Designing a minibinder against a YlbF family regulator

The target is a YlbF family regulator from Eubacteriales, possibly a single domain of it.

Target sequence: MDIIEKARELGKLIQQEESYIALQKAQADADADMDLQNLIGDFNMKRMSINNEASKKDKDSDKLALLNSQMREDYSKIMSNKNMIAYNEAKDAFDMVANRVLAIVQQSAEGADPETADYSTSSCSGSCSTCGGCG

Starting binder sequence: QDYRREFERILERFARETGLRSFIRELREAFERLIRAIEEGDDDDVEDAIFEIVDILLDVFEDPNGNPYLFFEFADELWNFLERVARELREQ

Structure prediction before any mutation:
């Protein structure tokens, strides 16, 4: 038995998940969205301007307040962009799968039964098909 | 006090998702400065503390594979949380 080989097989399975593939597509769509890329660039330029001004001994607080306000406006436009929203939704979906896999592995390492380990195993009888007295 | 627990949950989720934990102590310390600034009623210090938290986070993200979308996803949750904390504590 080669635990490392099994871990590599698990990694391959993770990359075959529909949610993983959807996340890669959402990233590619966001990368191709020039309006989104320009907004991200604007945000980063303001971030660098804030860092430069904030490091000065005689920093201009009015300039910093304006740059912060403008950066927050850029941020809001970024988060409202349809491709950014799609990326966030795809990331959330993949994280649900990834976190479940990680929970099974972690609980097993802590002594839980691997056949039943799951971050949602705290229910009364395990599964809905067994709740309500199957007998 | 619930704010500190919620902040820690956000940081741990972010550290788990990115594999990066070097920022946790710095962000934790910056959060305490934010709370103090809010309690003292100094609006300029509150803005400075929020900027410091964002700046620490941005430094962490400049390294990971050039994936800005992870930053914006995490920053959205964190930014909304920090604004809520500032609003609720000042209204008490």
């Amino acid at each position: 038995m080669d635990i490392i080989e099994k871990a590599r097989e698990l990694g391959k399975l993770i990359q075959q998940e529909e949610s993983y593939i959807a996340l890669q597509k959402a990233q590619a769509d966001a990368d191709a969205d020039m309006d989104l890329q320009n907004l991200i660039g604007d945000f980063n330029m303001k971030r660098m301007s804030i860092n430069n001004e904030a490091s000065k001994k005689d920093k201009d607080s009015d300039k910093l307040a304006l740059l912060n306000s403008q950066m927050r406006e850029d941020y809001s436009k970024i988060m409202s962009n349809k491709n950014m929203i799609a990326y966030n939704e795809a990331k959330d979906a993949f994280d649900m799968v990834a976190n479940r896999v990680l929970a099974i592995v972690q609980q097993s390492a802590e002594g839980a039964d691997p056949e039943t380990a799951d971050y949602s195993t705290s229910s009364c009888s395990g599964s809905c098909s067994t709740c309500g007295g199957c007998g | 006090q619930d704010y500190r627990r919620e902040f820690e949950r956000i940081l741990e989720r972010f550290a788990r998702e990115t594999g990066l934990r070097s920022f946790i102590r710095e962000l934790r310390e910056a959060f305490e400065r934010l709370i103090r600034a809010i309690e003292e009623g100094d609006d300029d210090d509150v803005e400075d503390a929020i900027f410091e938290i964002v700046d620490i986070l941005l430094d962490v993200f400049e390294d990971p594979n050039g994936n800005p979308y992870l930053f914006f996803e995490f920053a959205d949750e964190l930014w909304n949380f920090l604004e809520r904390v500032a609003r609720e504590l000042r209204e008490q």

Binding was never measured, and every structure and outcome here is a computed prediction.

Round 1 makes three substitutions in the binder: Arg16Pro, Glu17Arg and Asp76Asn. In helix 1, Arg16 grazes target Asn99, and Glu17 forms a salt bridge with target Lys91 near Asp95. In helix 4, Asp76 hydrogen-bonds to target Tyr75 and rests against Met79. The combination likely disfavors complex formation. No reliable bound arrangement emerges. Proline may disrupt the helix and arginine may repel the lysine, but the effects cannot be separated.

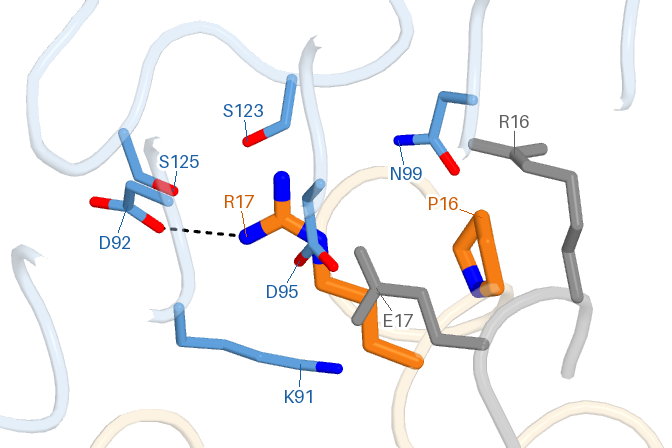
Glu17Arg and Arg16Pro near target Lys91, Asp95 and Asn99, with old side chains gray, new ones orange and target residues blue. Here and below, any dashes link polar atoms that lie close in one sampled model; the text goes by what most predictions agree on, which may be fewer bonds.

Round 2 combines Glu17Arg with Tyr69Glu and Phe72Trp in helix 4. Binder Tyr69 lies against target Gln27, Ala30, Ile40, Met84 and Tyr87, with hydrogen bonds that include Asp31 and Gln37. Binder Phe72 sits among target Ile40, Phe43, Tyr75, Ile78 and Met84. The predicted outcome is a destabilized complex, again without a trustworthy placement. Glutamate would replace a well-packed ring with a negative charge beside target Asp31, and tryptophan may overfill its hydrophobic site.

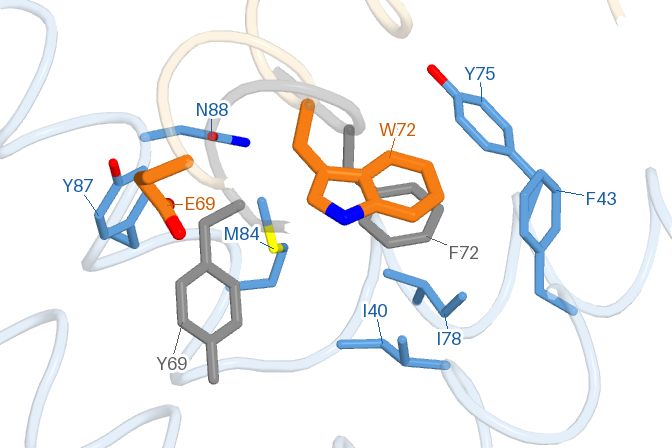
Tyr69Glu and Phe72Trp, overlaid on the earlier pose, near target Ile40, Phe43, Met84 and Tyr87.

Round 3 looks at Leu58Glu, Glu62Trp and Asn67Met. In helix 3, binder Leu58 leans on target Arg47 and Glu62 pairs with its charge, while the binder's loop residue Asn67 brushes target Gln27 and Tyr87. The predicted call is reduced binding. The binder's position becomes uncertain, perhaps because both contacts with the arginine are altered at once.

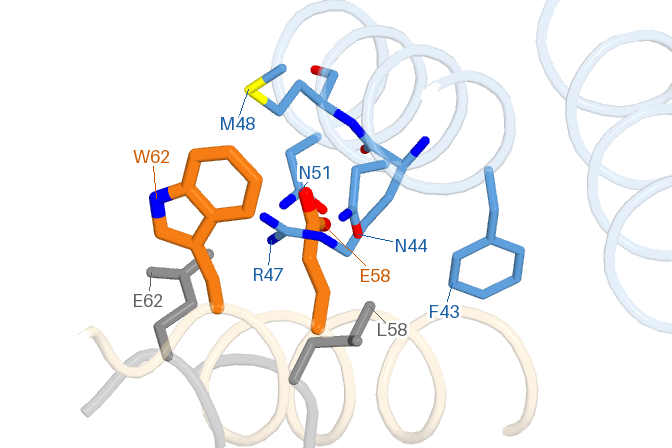
Leu58Glu and Glu62Trp, overlaid on the earlier pose, near target Phe43, Asn44 and Arg47.

Round 4 tries Phe51Gln, Leu58Glu and Phe72Tyr. Binder Phe51, in helix 3, contacts target Ile50, Leu58 meets target Arg47, and Phe72 occupies the hydrophobic patch around target Phe43. With these substitutions, affinity will probably decrease. No dependable complex is predicted. All three add polarity at packing positions, which plausibly makes them costlier to bury.

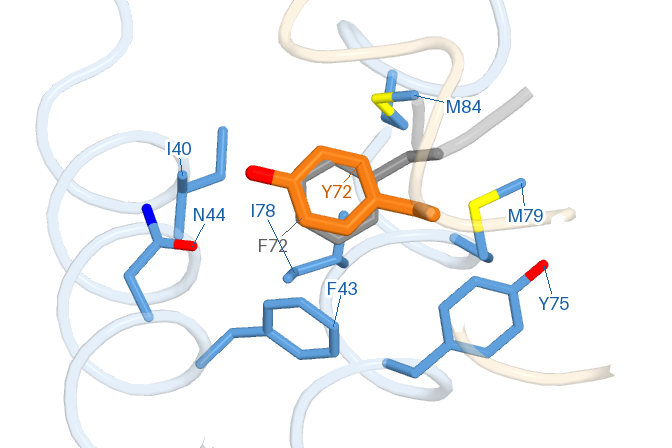
Phe72Tyr near target Ile40, Phe43, Tyr75 and Ile78.

Round 5 introduces Asp59Asn in helix 3 and Glu91Asn in helix 4, where neither original residue has a lasting target contact. Carrying both, the binder is predicted to bind better, and it becomes the working design. Binder Asn59 hydrogen-bonds to target Asn51, while binder Asn91 stays clear. The binder shifts: its Phe51 moves to target Arg72, its Leu58 reaches target Met71, and its Gly66 backbone bonds to target Gln27, while its Glu62 loses the salt bridge. Shedding two negative charges may help against a target that is acidic overall, though neither substitution is tested alone.

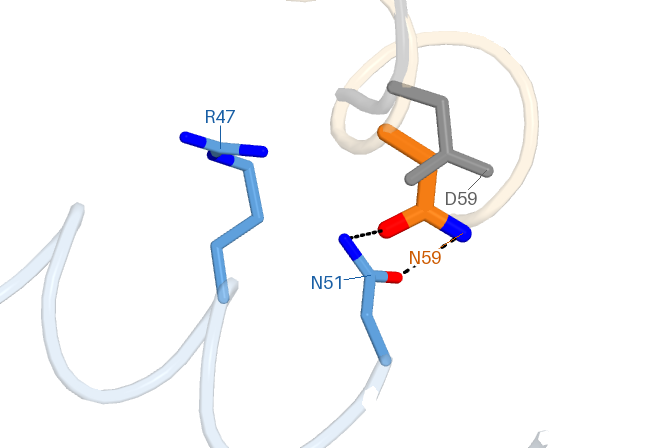
Asp59Asn near target Arg47 and Asn51, with the old binder overlaid on the new pose.

Round 6 tests Glu73Leu and Trp79Tyr in helix 4. Binder Glu73 sits near the like charge of target Asp92, and Trp79 lies against target Arg72 and Tyr75. The pair likely leaves complex formation about unaffected, and is not kept. Binder Leu73 nestles against target Met84, Tyr87, Asn88 and Lys91, and binder Tyr79 hydrogen-bonds to target Arg72. Better packing at one position may offset the smaller ring at the other.

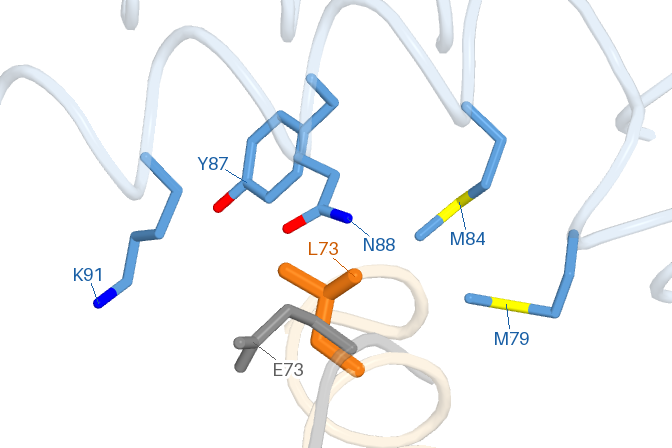
Glu73Leu near target Met84, Tyr87, Asn88 and Lys91.

Round 7 makes Leu70Val in helix 4, where the leucine rests on target Lys91. The predicted outcome is a less stable complex. Valine contacts target Tyr87 instead, and binder Asn59 loses its hydrogen bond while binder Tyr69 leaves target Leu36. The shorter side chain may seat the helix differently in this particular design.

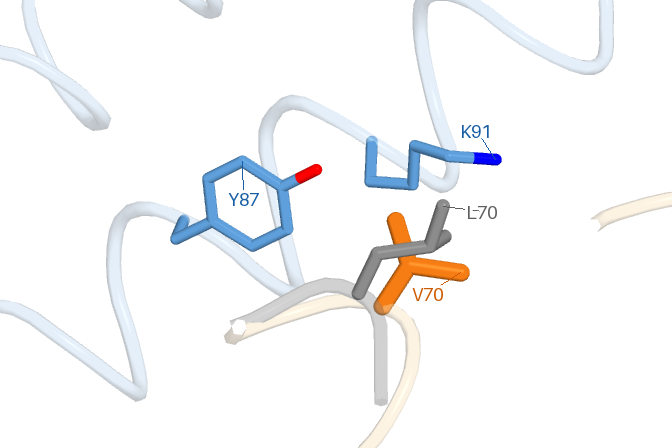
Leu70Val beside target Tyr87 and Lys91.

Round 8 repeats Leu70Val with Ile24Ala and Arg33Glu, at two helix 2 positions without steady target contacts. The prediction is weaker binding. Binder Val70 only skims target Tyr87 and Lys91, and the binder shifts, giving up contacts with target Gln27, Leu36 and Met71. The helix 2 substitutions evidently do not rescue the valine.

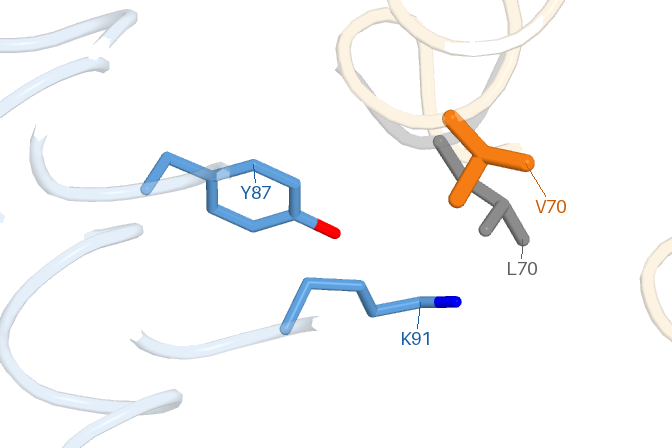
Leu70Val with target Tyr87 and Lys91.

Round 9 tries Pro68Val at the start of helix 4, where proline lightly touches target Ile40. Affinity will probably fall. Valine sits more firmly on that isoleucine, but the binder moves and loses the contacts that its Phe51, Asn59 and Gly66 gained in round 5. Proline's rigidity may help set the start of the helix.

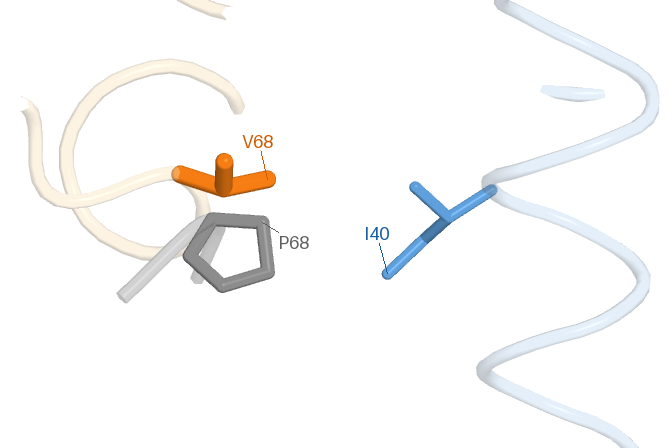
Pro68Val beside target Ile40.

Round 10 makes Val54Gln, at a helix 3 position with no persistent target contact. Carrying it, the binder is expected to bind worse than the working design. Glutamine just reaches target Asn68 and Arg72. Binder Glu62 and Glu83 gain salt bridges, but the same three contacts disappear. Valine may support the binder's own packing in a way a polar residue cannot.

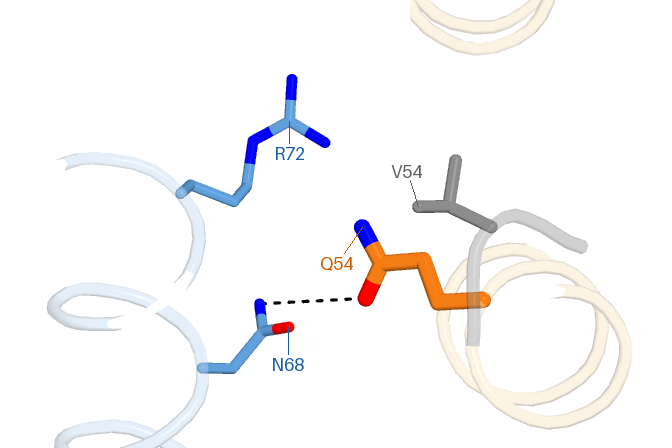
Val54Gln near target Asn68 and Arg72.

Round 11 tests Asn67Phe in the loop before helix 4. The asparagine now lies against target Gln27 and hydrogen-bonds to Tyr87. The substitution likely disfavors complex formation, and strongly. The binder has no credible placement. Phenylalanine cannot make that hydrogen bond and may crowd the loop, an explanation that also fits the methionine in round 3.

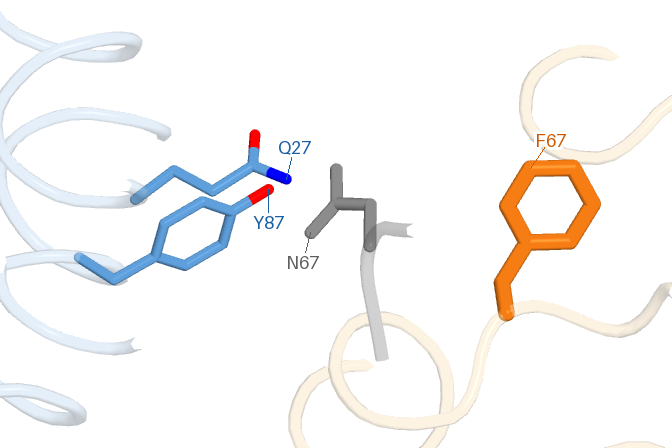
Asn67Phe, overlaid on the earlier pose, near target Gln27 and Tyr87.

Round 12 introduces Ala75Leu in helix 4, where alanine contacts target Tyr75. The predicted outcome is an essentially unchanged complex, so alanine stays. Leucine also reaches target Phe43, while binder Phe51 changes partners and binder Asn59 and Gly66 lose their hydrogen bonds. The gains and losses may cancel.

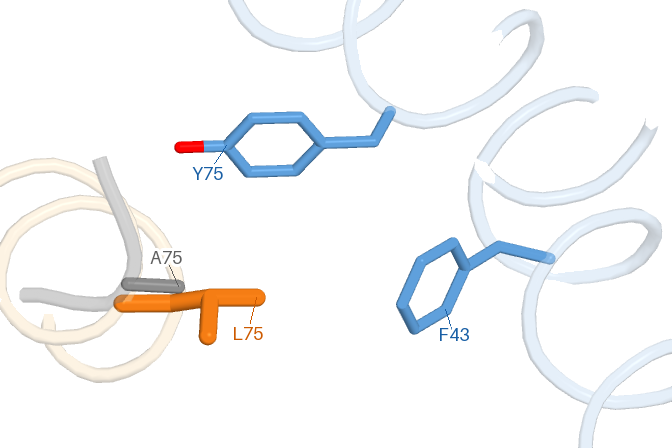
Ala75Leu near target Phe43 and Tyr75.

Round 13 looks at Ile50Val, at a helix 3 position that makes no steady contact with the target. The predicted call is reduced binding. Valine makes none either, yet the binder loses contacts with target Gln27, Asn51 and Met71, while regaining a salt bridge with Arg47. An effect on the binder's core is possible, but the contacts do not reveal the cause.

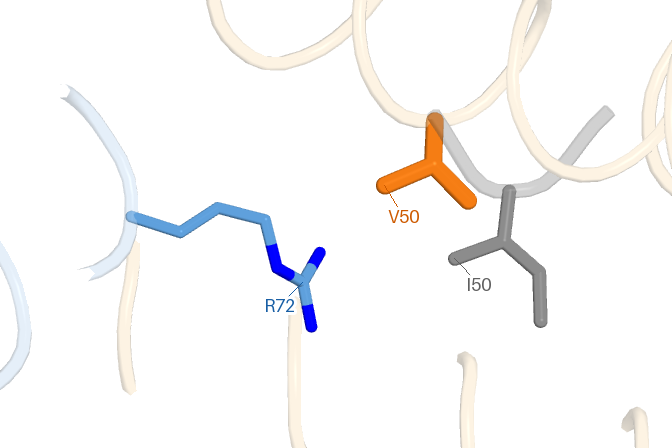
Ile50Val with target Arg72.

Round 14 combines Asp55Met in helix 3 with Glu73Leu and Trp79Tyr. Binder Asp55 grazes target Ile50 and Asn68, Glu73 is near target Asp92, and Trp79 lies on target Arg72 and Tyr75. Affinity will probably increase, and all three enter the working design. Binder Met55 settles against target Met71, binder Leu73 packs as in round 6, and binder Tyr79 has no stable contact. Since the other two substitutions were neutral together, methionine appears to make the difference in this combination. A flexible nonpolar chain presumably suits this surface better than a carboxylate.

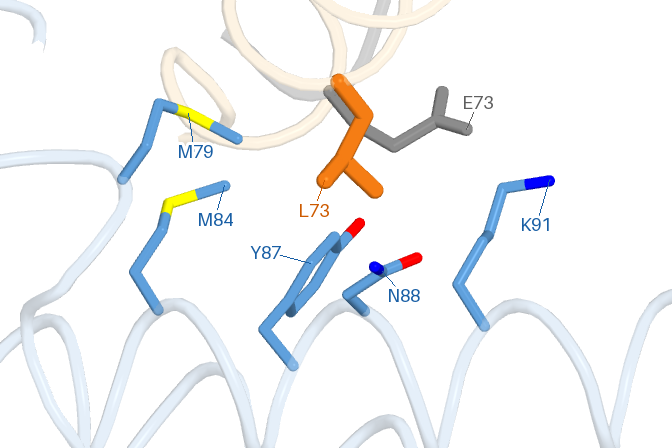
Glu73Leu among target Met84, Tyr87, Asn88 and Lys91.

Round 15 tries Leu58Lys, Phe72Tyr and Leu73Ile. Binder Leu58 contacts target Phe43, Arg47 and Met71, Phe72 fills its hydrophobic site, and Leu73 reaches target Met84 and its neighbors. Carrying these, the binder is predicted to bind less well. Lysine hydrogen-bonds to target Asn44 but leaves Met71 and puts a positive charge beside Arg47. Tyrosine extends to target Met79 and Met84, and isoleucine loses Met84. As in round 4, added polarity at binder positions 58 and 72 may be costly.

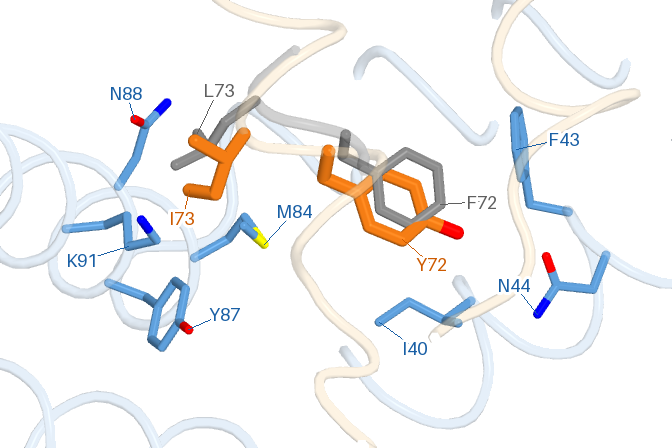
Phe72Tyr and Leu73Ile near target Ile40, Phe43, Met84 and Tyr87.

Round 16 makes Glu47Asp and Glu62Ala in helix 3. Binder Glu47 has no regular target contact, and Glu62 now only brushes target Arg47. The pair likely makes little difference to complex formation, and is not kept. Aspartate stays clear and alanine grazes target Asn44 and Arg47, suggesting that neither glutamate contributes much here.

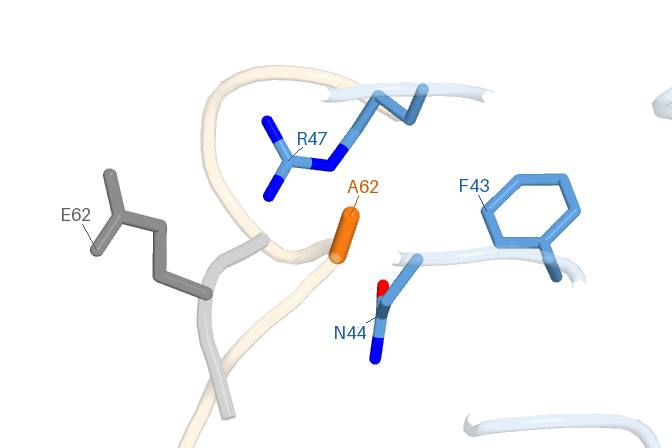
Glu62Ala near target Phe43, Asn44 and Arg47, with the old binder overlaid on the new pose.

Round 17 joins Glu62Ala with Leu70Val and Phe74Leu. Binder Glu62 is at the fringe of target Arg47, Leu70 now only skims target Tyr87 and Lys91, and Phe74, in helix 4, has no steady target contact. The predicted outcome is a more stable complex, and all three are carried forward. None of the new side chains makes substantial contact. Instead the binder shifts, forming a salt bridge from its Asp44 to target Arg72 and bringing its Phe51 onto target Phe43, while its Glu17 leaves target Lys91. Leu70Val was unfavorable earlier, so its effect seems to depend on its surroundings.

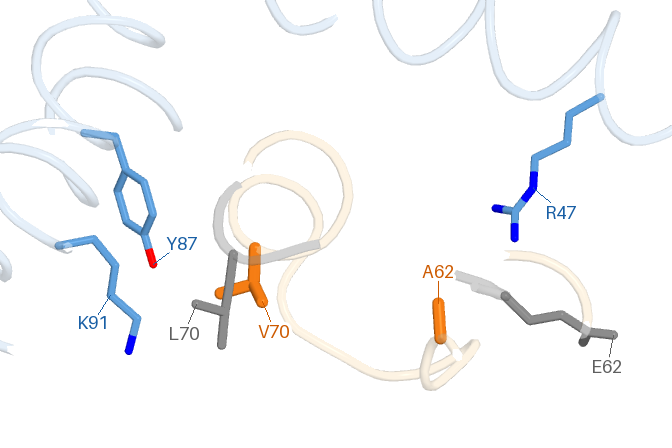
Leu70Val and Glu62Ala with target Arg47, Tyr87 and Lys91.

Round 18 looks at Met55Tyr and Phe81Thr. Binder Met55 lies against target Phe43 and Met71, while Phe81, in helix 4, makes no lasting target contact. The predicted call is greatly reduced binding. Tyrosine touches target Arg47, Ile50 and Met71 and hydrogen-bonds to Asn51, but leaves Phe43, and binder Asp44 loses its salt bridge. Threonine stays off the target. The rigid ring may displace the helix, or losing phenylalanine may weaken the binder's core.

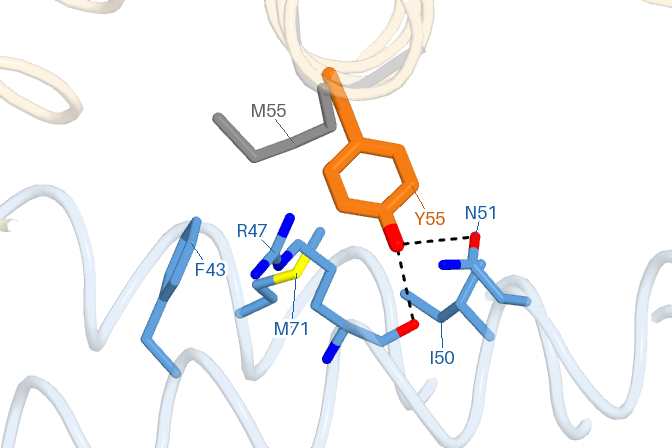
Met55Tyr among target Phe43, Arg47, Ile50, Asn51 and Met71.

Round 19 makes Val46Ala, at a helix 3 position without a steady target contact. Affinity will probably rise, and the substitution is kept. Alanine also stays clear, but the binder repositions. Its Arg13 and Glu17 form salt bridges with target Asp92 and Lys91, respectively, and its Met55 meets target Ile50, while its Asp44 and Asp48 leave target Arg72. The benefit appears indirect, perhaps arising from how the binder's helices pack together.

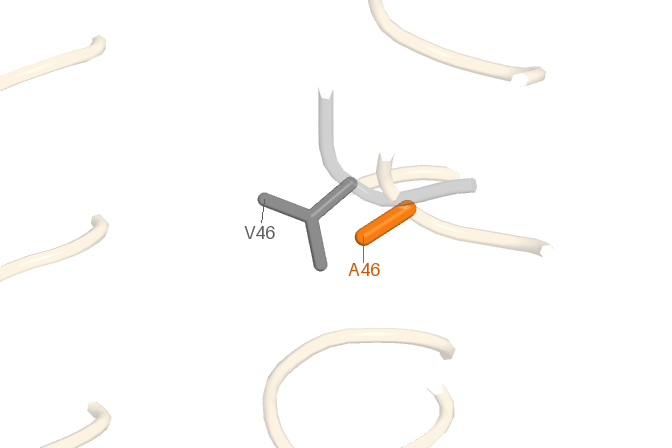
Val46Ala, with the old binder overlaid on the new pose and no target residue near enough to draw.

This is the best design overall, predicted to bind far better than the start through a confidently modelled interface. It carries Val46Ala, Asp55Met, Asp59Asn, Glu62Ala, Leu70Val, Glu73Leu, Phe74Leu, Trp79Tyr and Glu91Asn.

Final binder sequence: QDYRREFERILERFARETGLRSFIRELREAFERLIRAIEEGDDDDAEDAIFEIVMILLNVFADPNGNPYVFFLLADELYNFLERVARELRNQ

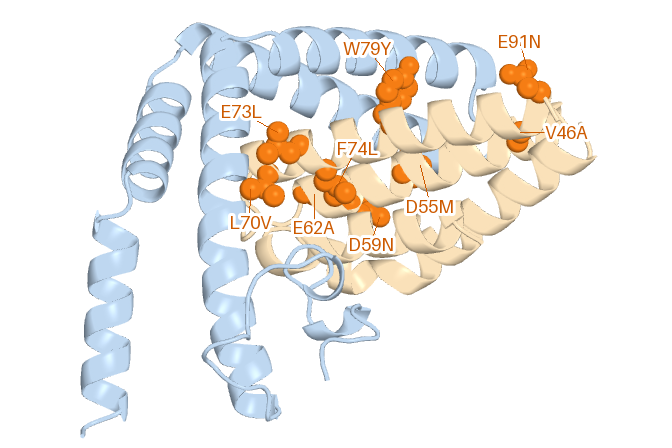
The final complex, with the target pale blue, the binder pale orange and substituted side chains as orange spheres.

The predictions favor a hydrophobic center on binder helix 4. Phe71 and Phe72 cover target Phe43, with Phe72 also reaching Ile40 and Ile78, while binder Leu73 lies against target Met84 and Tyr87. Binder Tyr69 supplies both a ring for packing and hydrogen bonds to target Asp31 and Gln37. Helix 3 adds nonpolar Met55, Leu58 and Phe61 along the target surface formed by Phe43, Arg47, Ile50 and Met71.

Around this center, the predictions favor well-matched polar groups: binder Asn67 for target Gln27 and Tyr87, binder Asp76 for target Tyr75, binder Tyr79 for target Arg72, and binder Arg13 and Glu17 for target Asp92 and Lys91. They argue against a bulky hydrophobe at binder position 67, valine in place of Pro68, and glutamine at 54. Charge at 58 or 69 and larger rings at 72 also look unfavorable, though these were tested only in combinations. Extra contacts alone do not ensure better predicted binding, and positions off the interface, such as 46 and 50, can matter in either direction.